# Substitutions in a minibinder against a Chloroflexota STAS domain-containing protein

Target sequence: MSAEFQITVSKQQGRVPVTVLHLQGDVIDANSYGQLEAQVQAVYEAGARNVLLDLTKVKYISSAGLRALHSIFLLLRGDTLAESDQVMKKGLMDGTFKSPHLKLLNPSPTVMETLRTMGFDMFLEVHRNLKDAVASF

Starting binder sequence: SPEEERLRKAAAIIFWSIFDAEEADALMAFVNGEISAEEFREALKEEFLELFSDEDDPEELFEELVKYLKSRR

All structures and binding outcomes described here are computed predictions rather than measurements.

## Contacts near target Lys89 and Thr117

The first mutant carries I13A and R72M. In the starting design, which is the initial template, binder Ile13 rests against target Lys89, Leu92 and Met93, while binder Arg72 forms a salt bridge with target Glu113 and touches Thr117. The mutant is predicted to bind about as well as the template, which is retained. Ala13 no longer reaches Met93, and Met72 keeps only the Thr117 contact. New contacts elsewhere, including a hydrogen bond from binder Asn32 to target Ser63, may offset these losses.

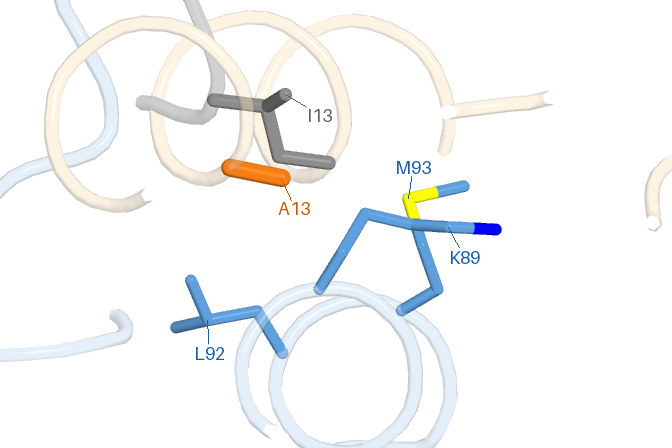
I13A beside target Lys89, Leu92 and Met93, with the old side chain in gray, the new one in orange and target residues in blue. Each close-up shows one of several predicted models, with close polar atoms joined by dashes; the text counts only contacts that most of the models share.

I18E and L51F alter binder Ile18, a loop residue with no stable target contact, and Leu51, which makes a backbone hydrogen bond with target Gln86. Calculations indicate that the pair strongly favors complex formation, and this mutant becomes the template. Glu18 meets target Asp85 and forms a backbone hydrogen bond with it, despite their like charges. Phe51 lies against Asp85 and Lys89 and adds a backbone hydrogen bond with the latter. Fuller coverage of this target helix may explain the gain, although the comparison cannot apportion it between the substitutions.

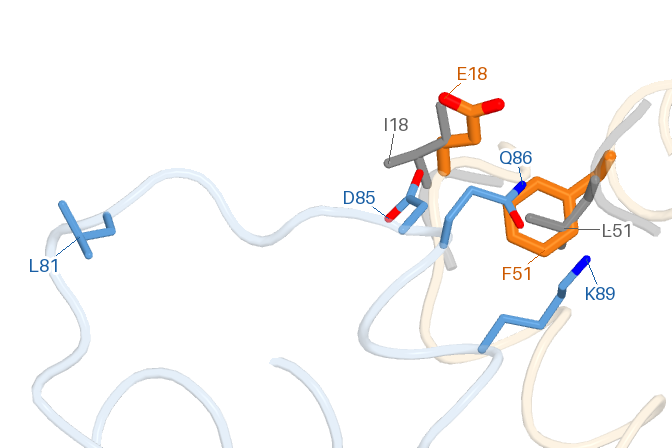
L51F and I18E with target Leu81, Asp85, Gln86 and Lys89.

## The surface around target Arg67

F15Y and A24N replace binder Phe15, which sits among target Ser63, Leu66, Arg67, Met118 and Phe120, and Ala24, which grazes Arg67. The predicted change in binding is a large decrease. Tyr15 loses Ser63, Leu66 and Arg67 and meets target His70 instead, as Asn24 also does faintly. The binder appears to have shifted, but either substitution could be responsible.

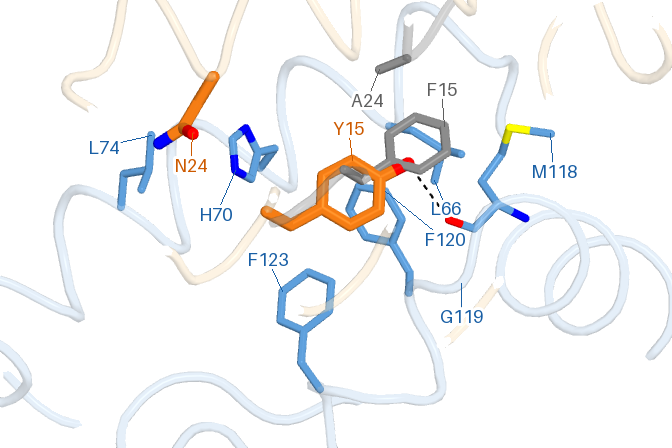
F15Y and A24N with target residues including Leu66, His70, Met118 and Phe120.

A24Q alone lengthens the binder side chain that lightly touches target Arg67. Carrying it, the binder is improved in predicted binding, and the substitution joins the template. Gln24 lies along Arg67 and hydrogen-bonds to it, while binder Ala21 gains a backbone hydrogen bond with the same arginine. Glutamine, one methylene longer than asparagine, probably has the reach to present its amide to the guanidinium group.

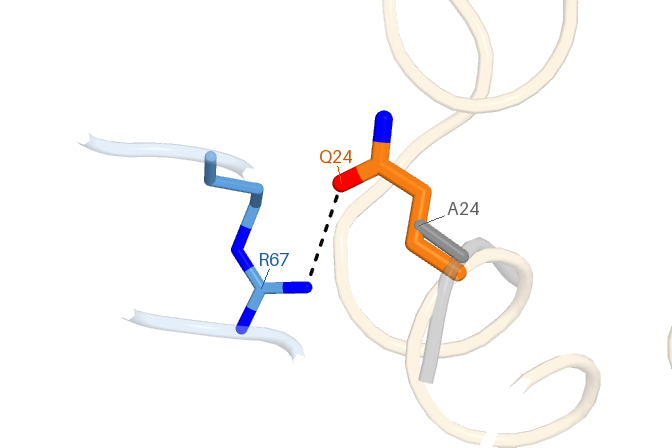
A24Q beside target Arg67.

## Charged and aromatic contacts across the interface

E55R reverses the charge of binder Glu55, a salt-bridge partner of target Lys89. In the calculations it disfavors complex formation. The bridge disappears, and Arg55 only brushes target Met93. A positive side chain is probably a poor neighbor for the lysine.

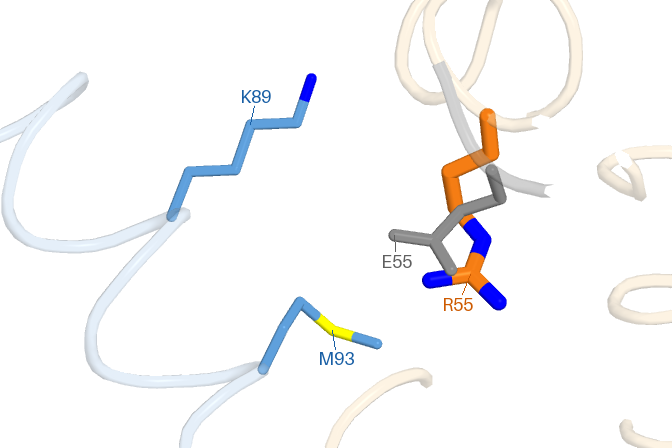
E55R with target Lys89 and Met93.

F15L and L69F remove the binder ring that contacts target Ser63, Leu66, Arg67, Met118 and Phe120, and enlarge binder Leu69, which grazes target Thr117. The modelled effect on binding is a large decrease. Leu15 lies against target His70, Phe120 and Phe123, Phe69 meets Thr117 and Met118, and the backbone hydrogen bond between binder Ala12 and Met118 is lost. A smaller residue at 15, added bulk at 69, or both may displace the binder's first helix.

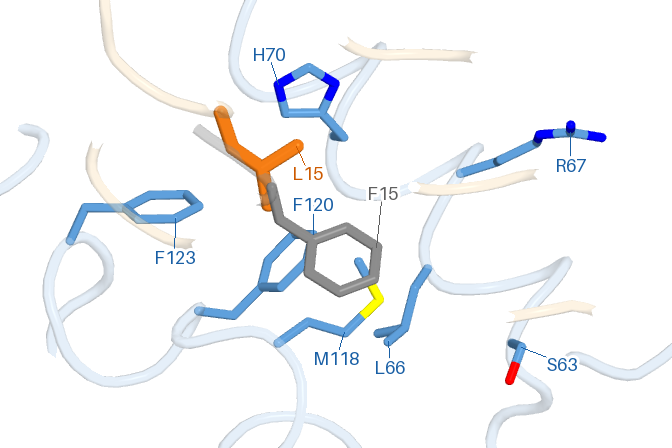
F15L with target residues including Leu66, Arg67, His70, Met118 and Phe120.

F51L and E55D modify binder Phe51, which contacts target Asp85 and Lys89, and Glu55, which pairs with Lys89. The mutant is essentially unchanged in predicted binding and is not adopted. Leu51 covers the same two residues, and Asp55 preserves the salt bridge. This suggests that the ring at 51 is dispensable and that charge matters more than length at 55.

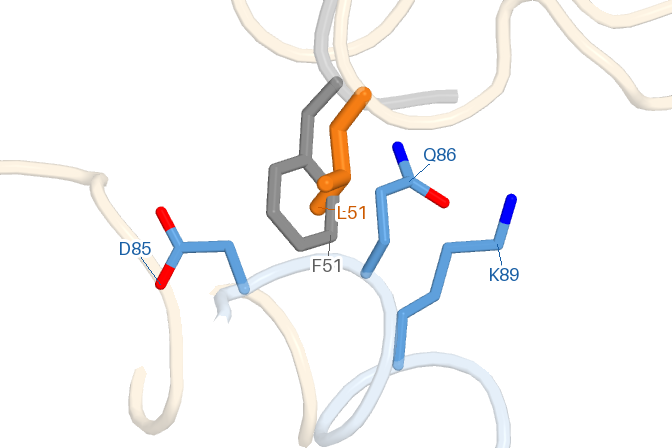
F51L with target Asp85, Gln86 and Lys89.

R72L replaces binder Arg72, which in this template pairs with target Glu113, hydrogen-bonds to Thr117 and lies near the like-charged Arg116. Calculations indicate that it strongly disfavors complex formation. Leu72 still touches Thr117, but both polar interactions vanish, as does a hydrogen bond from binder Tyr68 to the Thr117 backbone. The salt bridge alone is an incomplete explanation, since R72M was tolerated alongside I13A. The polar network around Thr117, absent from that earlier template, may matter here, or branched leucine may fit less well than methionine.

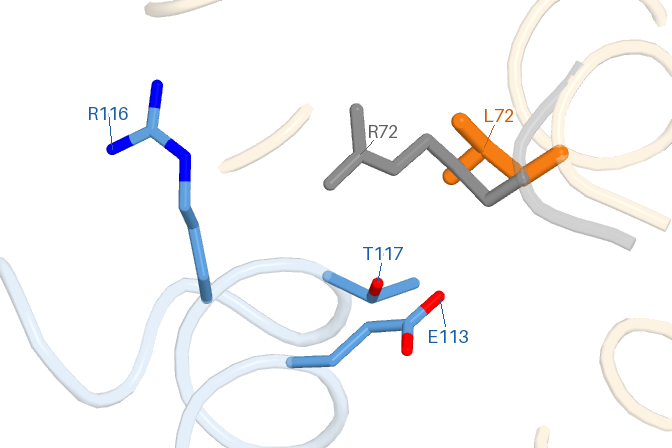
R72L with target Glu113, Arg116 and Thr117.

E18I restores the starting residue at binder position 18, where glutamate touches the like-charged target Asp85. Predicted binding decreases. Ile18 still contacts Asp85, but the salt bridge between binder Glu55 and target Lys89 is lost. Glu18 therefore probably contributed to the earlier gain, perhaps through loop conformation or solvent exposure, as its direct contacts do not explain the preference.

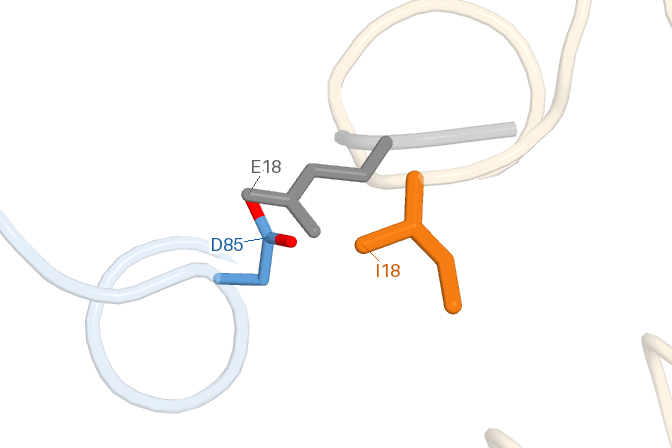
E18I beside target Asp85.

## The binder's first helix and its neighbors

K9L replaces binder Lys9, which hydrogen-bonds to the backbone of target Met93 and rests on Met93 and Met122. Carrying it, the binder is impaired in modelled binding. Leu9 contacts target Leu92, Met122 and Phe123 but leaves Met93, and binder Ala21 separates from target Arg67. Lysine probably suits this site because it combines a nonpolar stem with a hydrogen-bond donor.

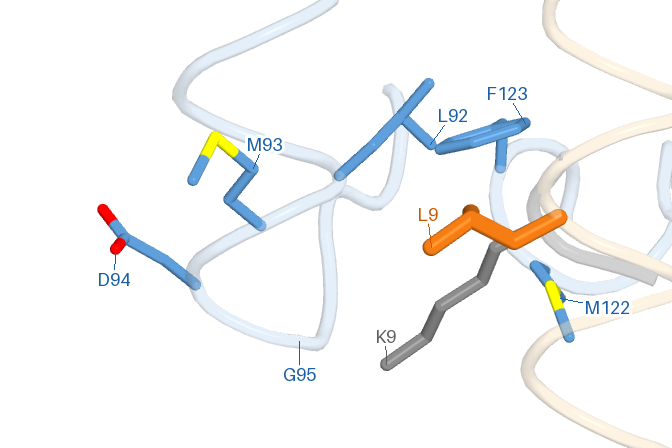
K9L with target residues including Leu92, Met93, Met122 and Phe123.

R8K and F52S affect binder Arg8, which pairs with target Asp121, hydrogen-bonds to the Arg116 backbone and touches Met122, and binder Phe52, which lies against target Lys89. The calculations strongly disfavor this complex and yield no reliable binding arrangement, so new contacts cannot be assigned. Lysine may fail to reproduce arginine's several interactions, or serine may remove needed packing.

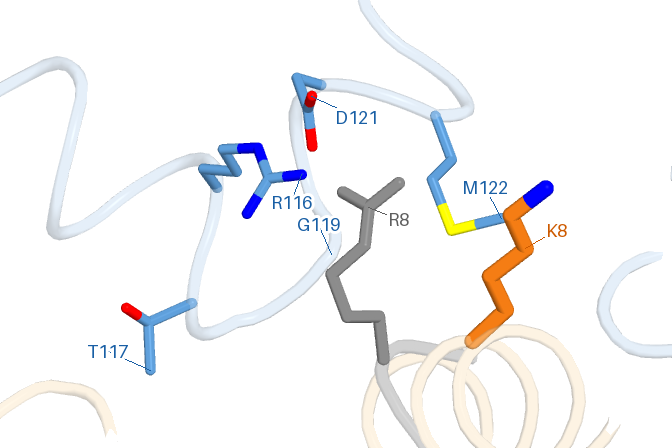
R8K, with the mutant overlaid on the template's pose, near target Arg116, Asp121 and Met122.

A11I enlarges binder Ala11, which contacts target Met118. The predicted change in binding is a decrease. Ile11 touches the same methionine and gains no further partner. The contacts offer little explanation, though a β-branched side chain may fit this helical site poorly.

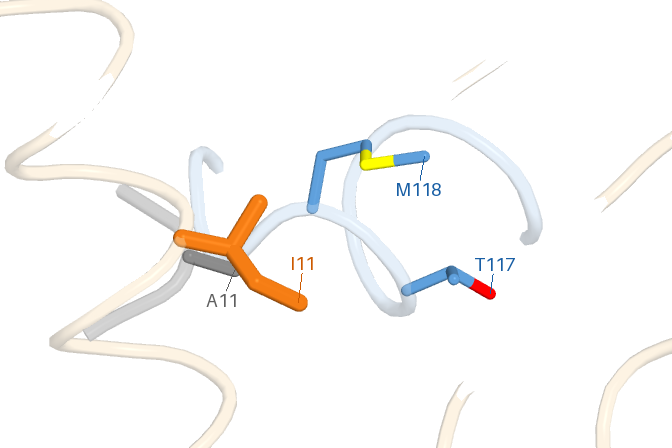
A11I with target Thr117 and Met118.

A11R and W16Y alter the same alanine beside target Met118, together with binder Trp16. The tryptophan sits among target His70, Phe73, Phe97, Phe120 and Leu124 and makes a backbone hydrogen bond with His70. The mutant is greatly impaired in predicted binding. Arg11 gains a hydrogen bond to the target Thr117 backbone, but Tyr16 leaves the aromatic cluster for target Met88 and Leu92. Binder Arg8 and Ala12 also lose their hydrogen bonds to the target backbone. Loss of the large indole is a plausible cause, although bulk at 11 may contribute.

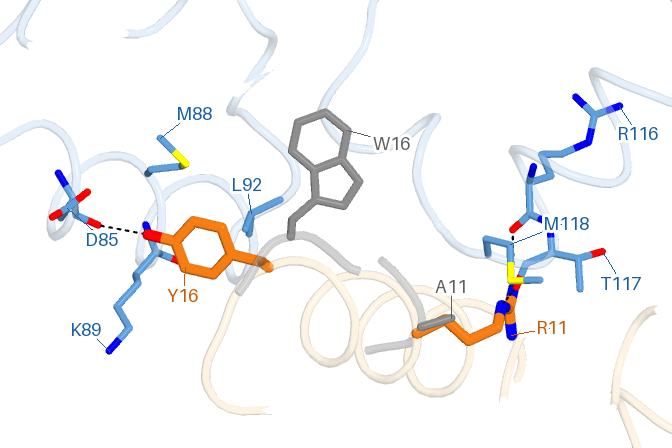
W16Y and A11R with target residues including Met88, Leu92, Thr117 and Met118.

I13V and S17A trim binder Ile13, which contacts target Lys89, Leu92 and Met93, and Ser17, a loop residue without a persistent target partner. Calculations indicate that the pair favors complex formation, and both substitutions enter the template. Val13 keeps all three contacts, Ala17 meets target Asp85, and binder Phe52 now reaches Met93. The smaller side chains may allow closer seating against this target helix, but their separate effects are unresolved.

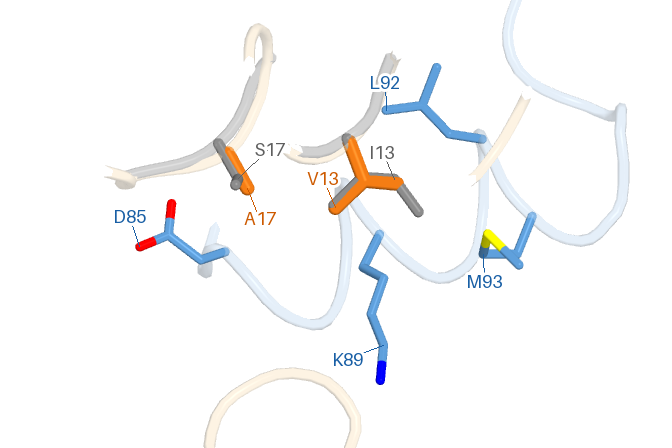
I13V and S17A with target Asp85, Lys89, Leu92 and Met93.

R6K exchanges binder Arg6, which has only marginal contact with target Met93, for another basic residue. Predicted binding shows no appreciable change, and the template is kept. Lys6 rests more fully on Met93, but this apparently peripheral site seems to accept either side chain.

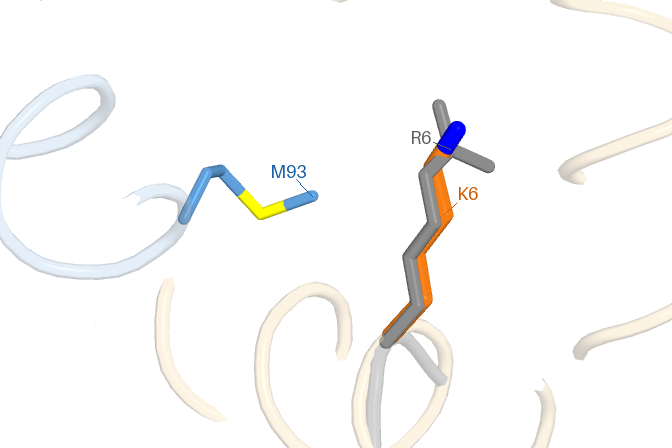
R6K beside target Met93.

K9P and A12M replace binder Lys9, the hydrogen-bond donor to the target Met93 backbone, and Ala12, which lies against target Gly119 and Phe123 and shares a backbone hydrogen bond with Met118. The mutant is greatly impaired in modelled binding. Pro9 touches Met93 and Met122 without the hydrogen bond. Met12 adds contacts with target Leu92 and Met122 but loses the bond to Met118. Proline may distort the helix, and methionine may prevent its close approach.

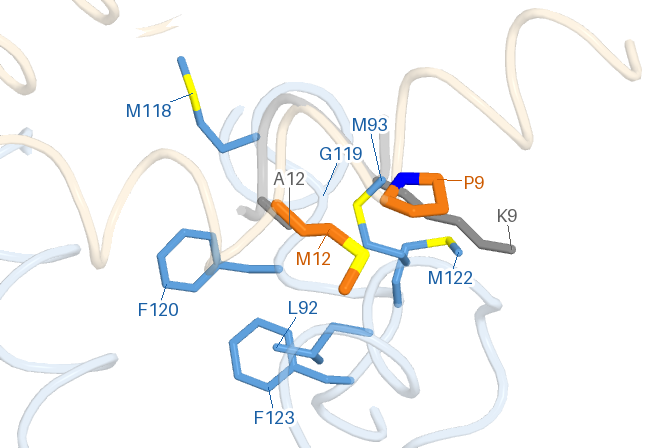
K9P and A12M with target residues including Met93, Met118, Gly119, Met122 and Phe123.

F15Y and V31A modify binder Phe15, set among target Ser63, Leu66, Arg67, Met118 and Phe120, and Val31, which contacts target Thr117 and Met118. In the calculations the pair is roughly neutral toward complex formation, and it is not adopted. Tyr15 retains all five partners and hydrogen-bonds to Ser63, while Ala31 only skims its two. Tyrosine can thus be accommodated here. Its earlier poor showing may reflect A24N or the different template, or V31A may make room for it.

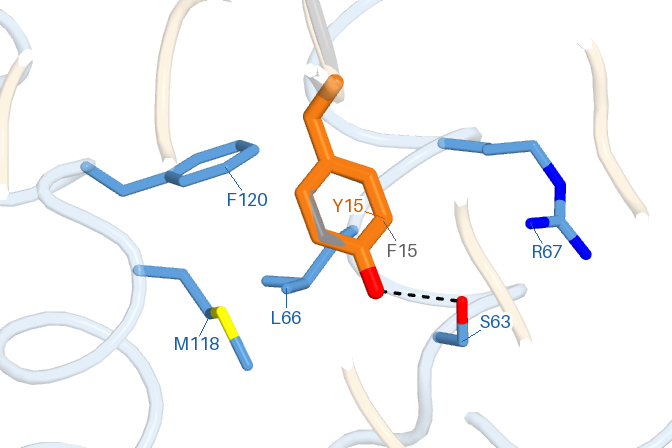
F15Y with target Ser63, Leu66, Arg67, Met118 and Phe120.

## The complete interface

The best design carries I13V, S17A, I18E, A24Q and L51F. It has a confidently modelled interface and is predicted to bind far better than the starting design.

Final binder sequence: SPEEERLRKAAAVIFWAEFDAEEQDALMAFVNGEISAEEFREALKEEFLEFFSDEDDPEELFEELVKYLKSRR

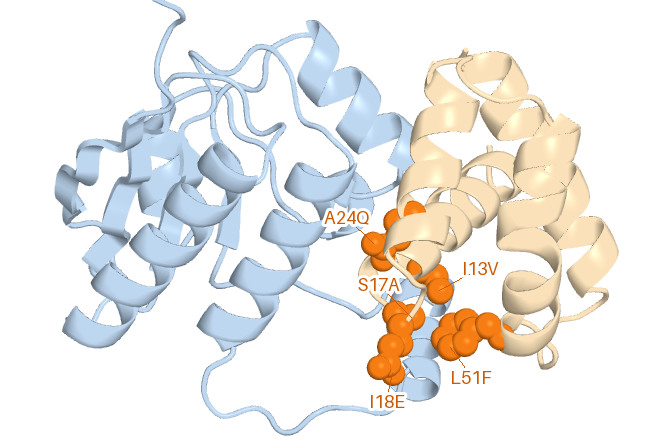
The whole final complex, with the target in pale blue, the binder in pale orange and side chains that differ from the start as orange spheres.

The predictions favor a binder whose first helix presents an aromatic ring at 15, toward target Leu66, Met118 and Phe120, and tryptophan at 16, toward His70, Phe73 and Phe97. Alanines at binder positions 11 and 12 appear to permit close approach to target Met118, and valine suffices at 13. Several of these preferences rest on paired substitutions and remain tentative.

Around this core, the models favor long polar binder side chains: Arg8 toward target Asp121, Lys9 toward the Met93 backbone, Gln24 beside Asp25 at target Arg67, and Arg72 toward Glu113 and Thr117. Near target Asp85 and Lys89, they favor binder Ala17 and Glu18, leucine or phenylalanine at 51, and an acidic residue at 55.

The predictions argue against bulk at binder position 11, leucine at 9 or 72, isoleucine at 18 and a positive charge at 55. Mutants that shrink the aromatics at 15, 16 or 52, or combine proline at 9 with bulk at 12, are also strongly disfavored.